Researcher: The target is gamma-aminobutyric acid receptor-associated protein: MKWAYKDENPFERRLAEGKKIRNKYPDRIPVIVEKHPTSRLKDLDKKKYLVPSDLTVGQFYFLIRKRIQLRPEESLFFFVNNVIPQTMTTMGQLYRDHFEEDLFLYIAYNDESVYGS

The starting binder is a nanobody: QVQLQESGGGLVQAGGSLRLSCAVSGSIFSSNLIGWYRQAPGKQREFVASISSGGSTNYRDSVKGRFTISRDNAKNTVYLQMNSLKPEDTAVYYCNAEREYGGGIIVGEDYWGQGTQVTVSS

How does it sit?

Modeller: Its CDR3 loop makes most of the contacts. Numbering each chain sequentially, binder Ile105 and Val107 form backbone hydrogen bonds with the target strand carrying Lys48 and Leu50. Binder Tyr101 rests against target Ile21, Lys24 and Tyr25, while binder Glu98 and Glu100 form salt bridges with target Arg67 and Lys46. CDR2 and the framework add further contacts. All structures and binding effects here come from computation, not measurement.

Researcher: Is predicted binding gained or reduced with Gly102Trp+Ile106Phe+Val107Gln?

Modeller: Greatly reduced. In the parent sequence, Gly102 hydrogen-bonds to target Lys48, Ile106 lies against target Tyr25, Arg28 and Leu50, and Val107 meets a hydrophobic patch. The mutant has no reliable pose. Added bulk or misplaced polarity could be responsible.

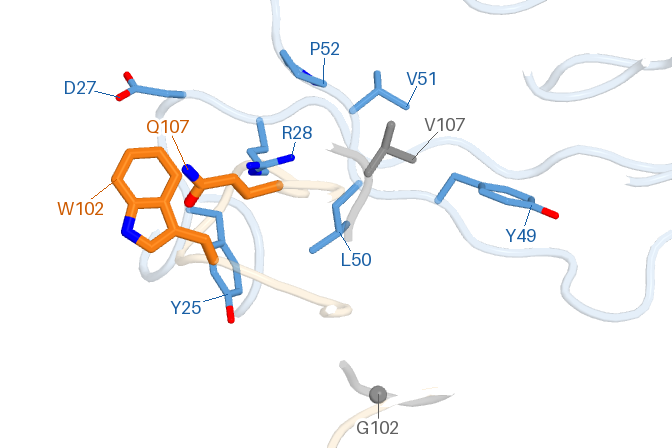
Val107Gln and Gly102Trp overlaid on the parent pose near target Tyr25, Tyr49 and Leu50, with old side chains gray, new ones orange and target residues blue. Here and below, any dashes link polar atoms that lie close in one sampled model; the text goes by what most predictions agree on, which may be fewer bonds.

Researcher: Does Ser50Asp+Tyr101Arg+Ile106Phe weaken binding?

Modeller: Yes, it is predicted to. Binder Ser50 originally grazes target Asp45, so aspartate might be repelled, as might arginine near target Lys24. Ile106's contacts are also at stake, but the mutant's placement is too uncertain to separate these effects.

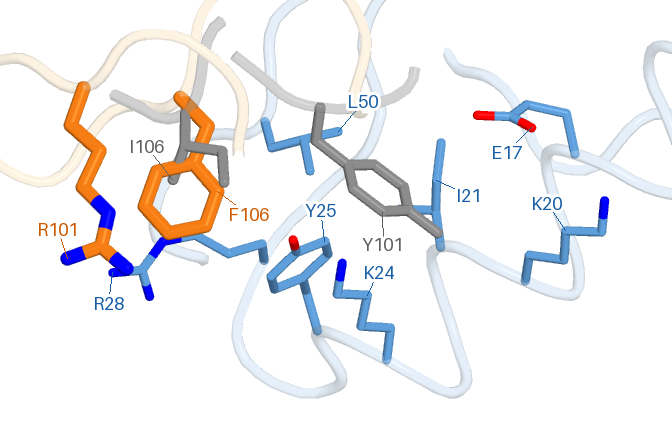
Ile106Phe and Tyr101Arg with target Ile21, Lys24, Tyr25 and Arg28.

Researcher: True or false: Leu33Ile+Glu98Phe+Ile105Glu binds less tightly than the parent sequence.

Modeller: True, far less tightly in the prediction. Binder Leu33 only brushes target Arg67, but Glu98 pairs with it, and Ile105 leans on target Lys46 and Tyr49. Losing both a salt bridge and a hydrophobic contact may explain why no dependable pose emerges.

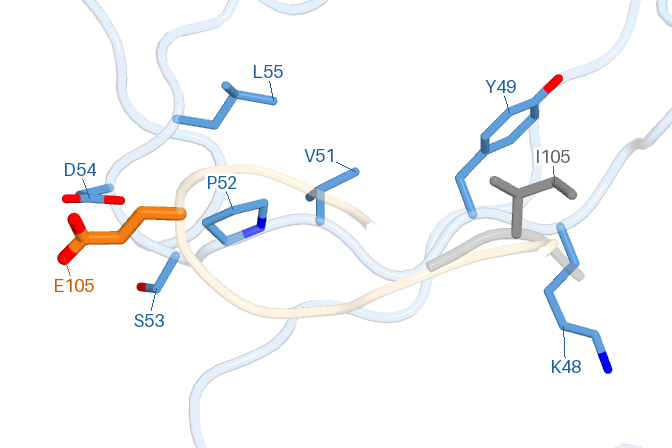
Ile105Glu overlaid on the parent pose near target Lys48 and Tyr49.

Researcher: Is Glu100Gln expected to increase affinity?

Modeller: No, a large decrease is expected. Glutamine keeps glutamate's size but drops the charge that pairs with target Lys46. The mutant cannot be placed with confidence, suggesting that this charge matters.

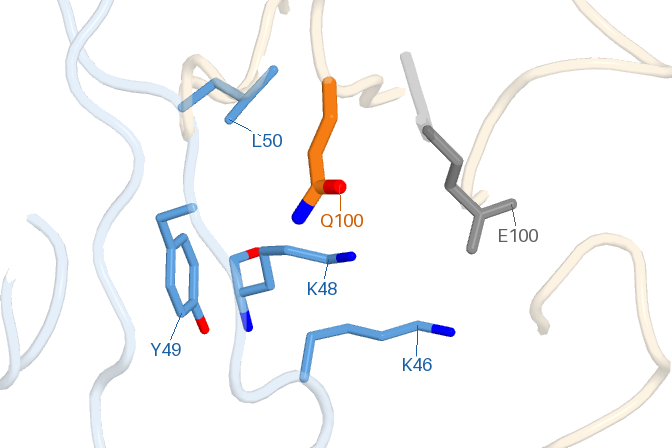
Glu100Gln overlaid on the parent pose near target Lys46 and Lys48.

Researcher: Is binding gained or reduced with Glu98Gln?

Modeller: Sharply reduced, as modelled. This swap neutralizes the partner of target Arg67, and the pose becomes uncertain. An amide can hydrogen-bond, but apparently cannot stand in for the salt bridge.

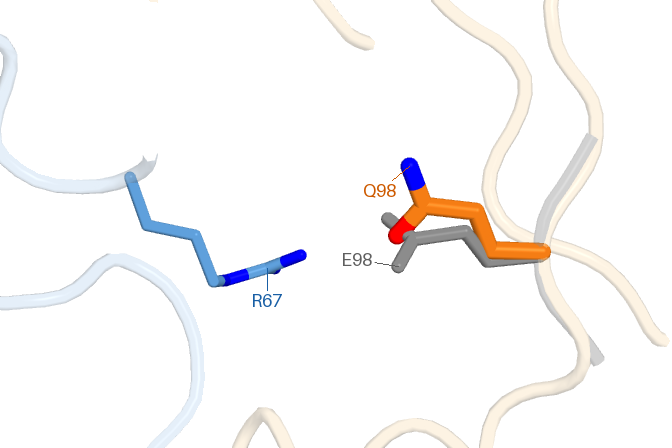
Glu98Gln overlaid on the parent pose beside target Arg67.

Researcher: Does Tyr101Ile weaken binding?

Modeller: Yes, predicted binding falls steeply. The tyrosine spreads across target Ile21, Lys24 and Tyr25. Shorter, branched isoleucine probably cannot cover that surface, though there is no trustworthy pose to inspect.

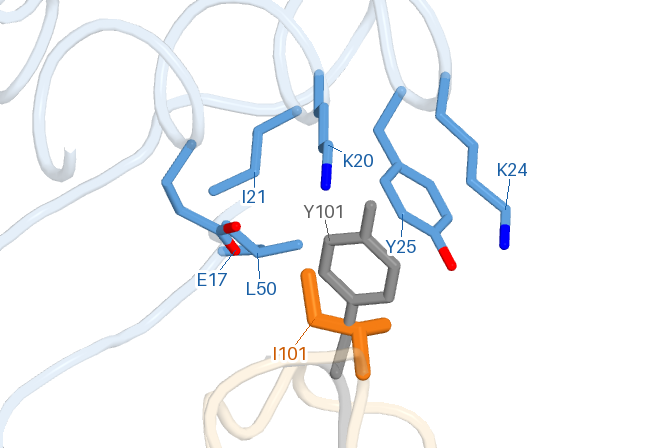
Tyr101Ile overlaid on the parent pose near target Ile21, Lys24 and Tyr25.

Researcher: True or false: Ser50Gln+Gly104Asn+Ile105Pro binds less tightly than the parent sequence.

Modeller: True, computed binding is much weaker, with no settled pose. Binder Ser50 and Gly104 make only glancing contacts, whereas Ile105 pairs with the target strand. Proline lacks a backbone NH and could break that pairing, although the other swaps may contribute.

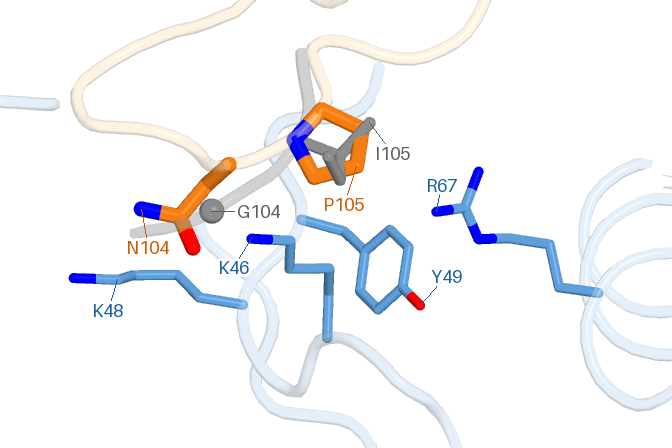
Ile105Pro and Gly104Asn with target Lys46, Lys48 and Tyr49.

Researcher: Is Tyr59Gln expected to raise affinity?

Modeller: No, a large drop is expected. This CDR2 residue hydrogen-bonds to target Lys42 through its backbone, which glutamine could also do. The mutant's pose is uncertain, and the contacts don't explain the loss.

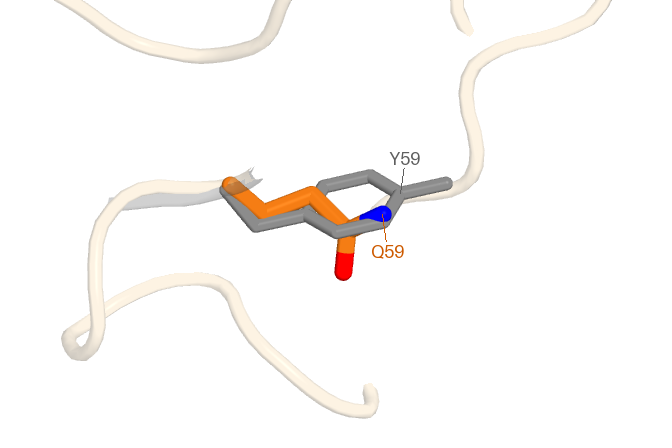
Tyr59Gln overlaid on the parent pose, with no target residue close enough to draw.

Researcher: Is binding gained or reduced with Gly103Asp?

Modeller: Gained, according to the prediction. The glycine only skims target Lys46 and Lys48, while aspartate forms a salt bridge with Lys48. That seems to outweigh three losses: binder Gly102's hydrogen bond to the same lysine, Asn58's contact with target Asp45, and Tyr101's with target Lys24. This mutant becomes the parent sequence.

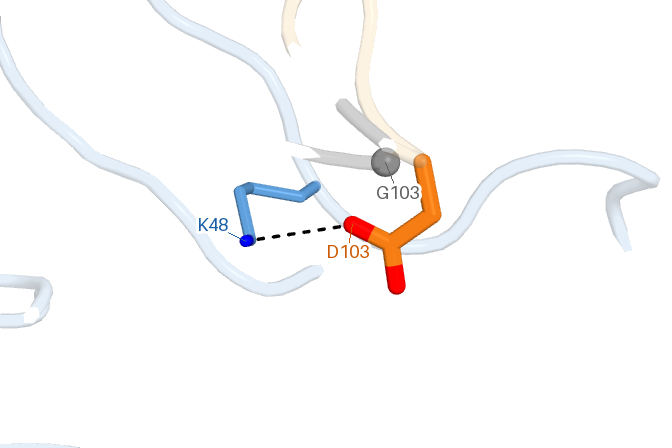
Gly103Asp beside target Lys48.

Researcher: Does Tyr101Leu weaken its binding?

Modeller: Yes, severely in the model, leaving no clear pose. The parent's tyrosine now contacts target Ile21, Tyr25 and Leu50. Leucine is hydrophobic too, so that property alone appears insufficient.

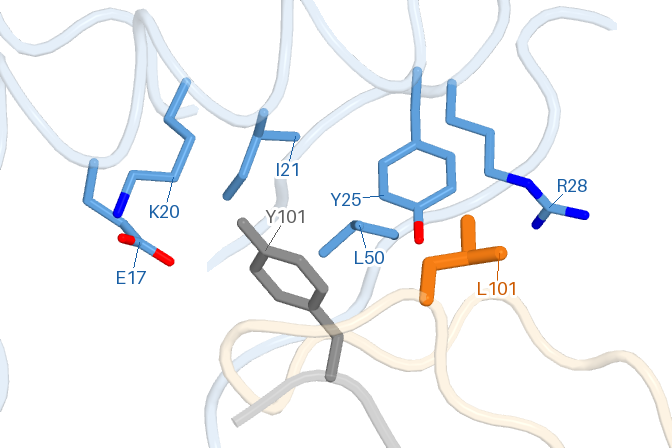
Tyr101Leu overlaid on the parent pose near target Ile21, Tyr25 and Leu50.

Researcher: True or false: Ser50Leu binds less tightly than the parent sequence.

Modeller: True, it is predicted to bind far less tightly. The serine hardly meets target Asp45, so lost contact explains little. Leucine might crowd this polar spot or disturb the nanobody itself, but its placement is unresolved.

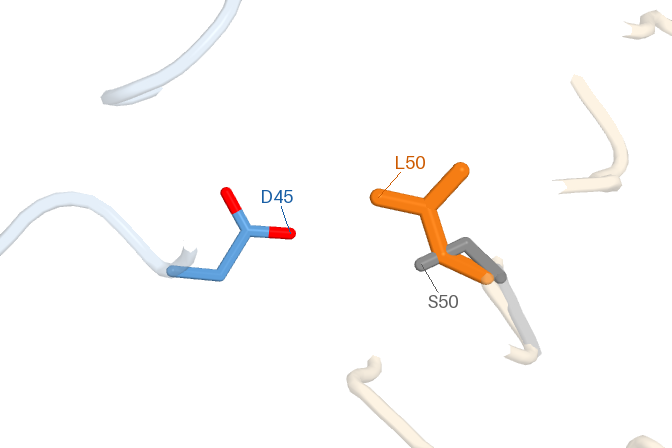
Ser50Leu overlaid on the parent pose beside target Asp45.

Researcher: Is Ser52Glu+Glu98Asp+Asp103Tyr expected to increase affinity?

Modeller: No, a major decrease is expected, without a reliable pose. Binder Ser52 has little contact with target Lys46 to lose. The other swaps shorten the acid reaching target Arg67 and remove the one pairing with target Lys48. Both are plausible costs, though neither is isolated.

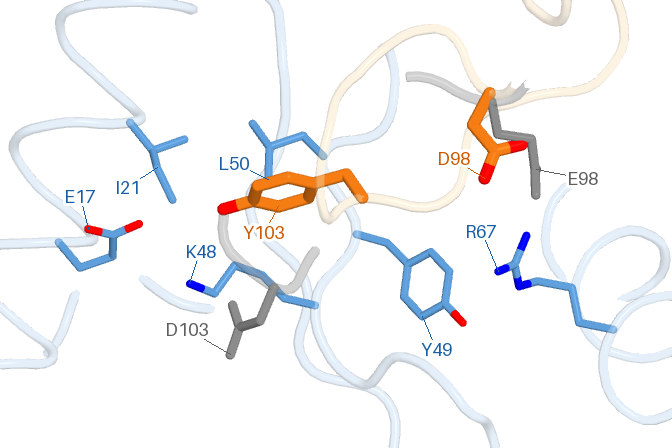
Asp103Tyr and Glu98Asp overlaid on the parent pose near target Lys48 and Arg67.

Researcher: Is binding gained or reduced with Asn32Phe+Arg99Leu+Ile106Val?

Modeller: A gain is predicted. Before and after, binder position 32 makes no lasting contact and position 99 only grazes target Tyr25. The smaller Val106 keeps target Tyr25 and Arg28 but gives up target Leu50, against which binder Val107 now nestles. Binder Leu33 picks up target Lys46, Tyr101 regains target Lys24, and Glu109 loses its salt bridge with target Arg28. The loops may settle more snugly, but no single swap can take the credit. All three enter the parent sequence.

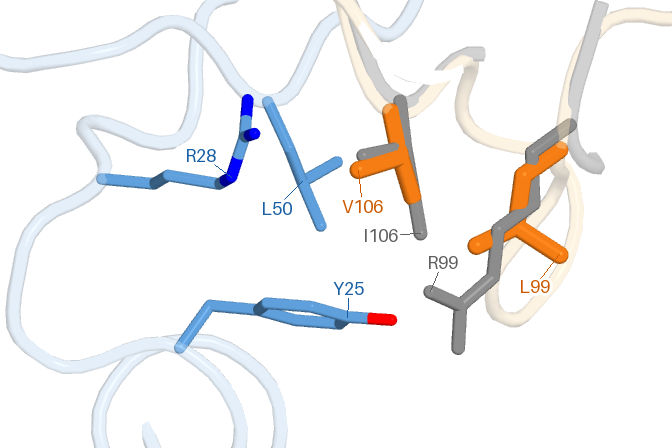
Ile106Val and Arg99Leu with target Tyr25, Arg28 and Leu50.

Researcher: Does Leu99Arg+Asp103Phe+Glu109Ser weaken binding?

Modeller: Yes, modelled binding is far weaker and the pose is doubtful. Binder Leu99 and Glu109 touch the target only lightly. Removing Asp103 relieves a nearby like charge, target Glu17, but sacrifices the bridge to target Lys48. That trade may be costly, though the other swaps could share the blame.

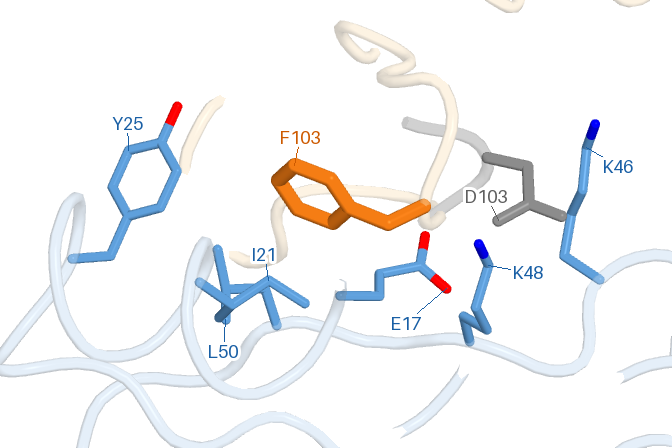
Asp103Phe with target Glu17, Lys46 and Lys48.

Researcher: True or false: Glu109Asp binds less tightly than the parent sequence.

Modeller: True, as predicted. Glutamate just reaches target Arg28, and the shorter aspartate holds no steady contact. Weaker attraction to that arginine is possible, but so faint a contact is thin evidence.

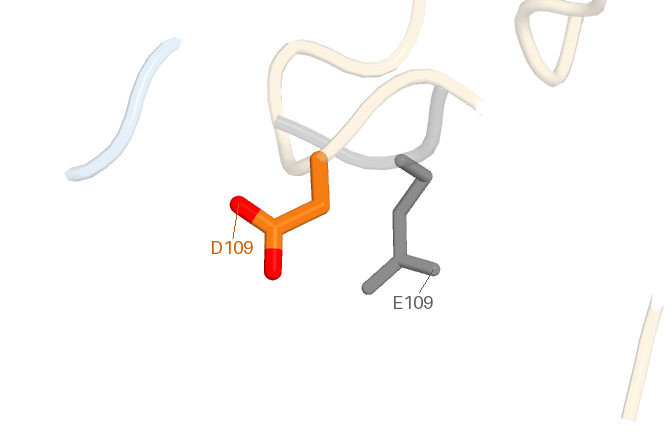
Glu109Asp with the old binder overlaid on the new pose and no target residue close enough to draw.

Researcher: Is Tyr101Phe expected to improve affinity?

Modeller: No, a large loss is expected. Without its hydroxyl, the ring keeps target Ile21 and Leu50 but trades target Lys24 and Tyr25 for Lys48 and Tyr49. Binder Val106 loses target Tyr25 and Arg28, and Leu33 loses target Lys46. Salt bridges from binder Asp61 to target Lys42 and from Glu109 to target Arg28 return, apparently without compensating. The hydroxyl may help position the ring and its loop.

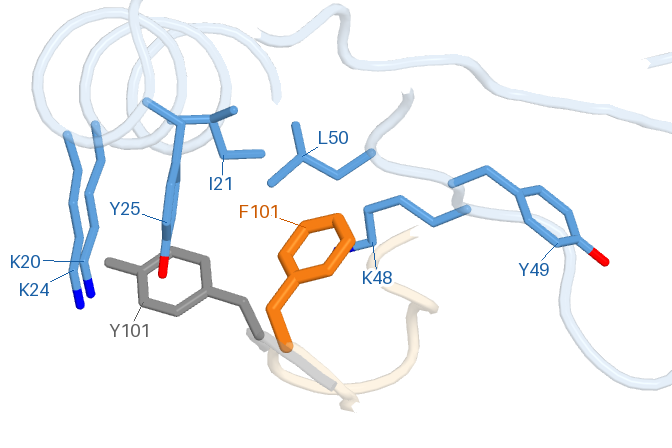
Tyr101Phe with target Ile21, Lys24, Tyr25, Lys48, Tyr49 and Leu50.

Researcher: Is binding gained or reduced with Val107Gln alone?

Modeller: Heavily reduced in the prediction, with no convincing pose. The valine sits against target Tyr49, Leu50, Val51 and Pro52, its backbone bonded to target Arg28 and Leu50. A longer, polar side chain probably suits that hydrophobic patch poorly.

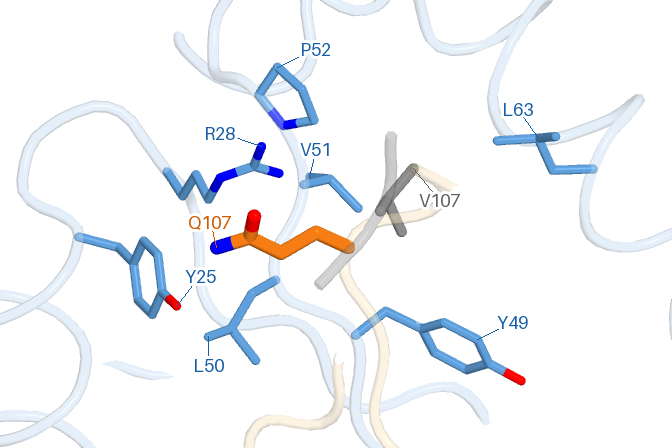
Val107Gln overlaid on the parent pose near target Tyr49, Leu50, Val51 and Pro52.

Researcher: Does Glu100Gln+Tyr101Met+Val107Leu weaken binding?

Modeller: Yes, computed binding drops greatly, and the pose is ill defined. The mutant loses the charge facing target Lys46 and the ring against target Ile21, while enlarging the side chain by target Val51. Glu100Gln was damaging alone in the starting design, so this says little about methionine or leucine individually.

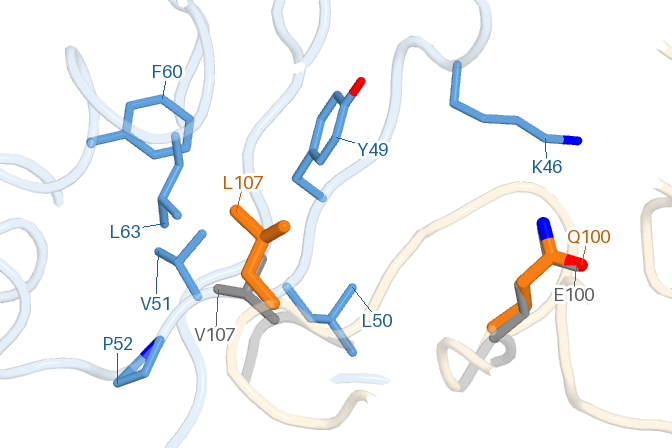
Val107Leu and Glu100Gln with target Lys46, Tyr49, Val51 and Leu63.

Researcher: True or false: Leu99Phe binds less tightly than the parent sequence.

Modeller: True, weaker binding is predicted. Both side chains merely brush target Tyr25, so the contacts don't account for the difference. Leucine stays.

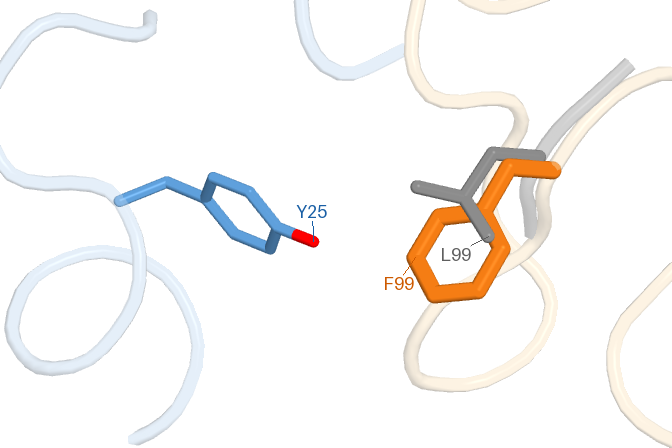
Leu99Phe beside target Tyr25.

Researcher: Which design is best overall?

Modeller: The one carrying Asn32Phe+Arg99Leu+Gly103Asp+Ile106Val: QVQLQESGGGLVQAGGSLRLSCAVSGSIFSSFLIGWYRQAPGKQREFVASISSGGSTNYRDSVKGRFTISRDNAKNTVYLQMNSLKPEDTAVYYCNAELEYGDGIVVGEDYWGQGTQVTVSS

It is predicted to bind far better than the starting design, with moderate confidence in the modelled interface.

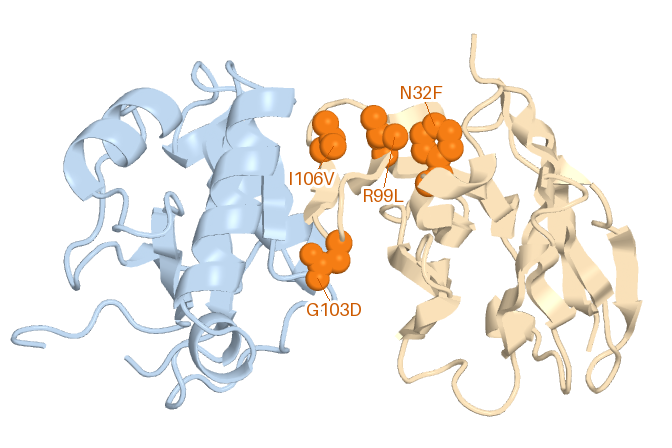
The final complex, with the target pale blue, the binder pale orange and side chains that differ from the start as orange spheres.

Researcher: What does this target want from a binder?

Modeller: The predictions favor a CDR3 that pairs its backbone with the target strand at Lys48 and Leu50, presenting branched hydrophobic side chains at binder positions 105 to 107. They favor tyrosine at binder position 101 over isoleucine, leucine or even phenylalanine. They also favor acids facing the target's basic residues: binder Glu98 for Arg67, Glu100 for Lys46 and Asp103 for Lys48. Binder Phe32, Leu99 and Val106 are supported as a set.

Avoid neutralizing those acids or putting polar glutamine at binder position 107. Be cautious at the edges too: Ser50Leu, Tyr59Gln, Leu99Phe and Glu109Asp each lower predicted binding, although the original side chains make little contact with the target.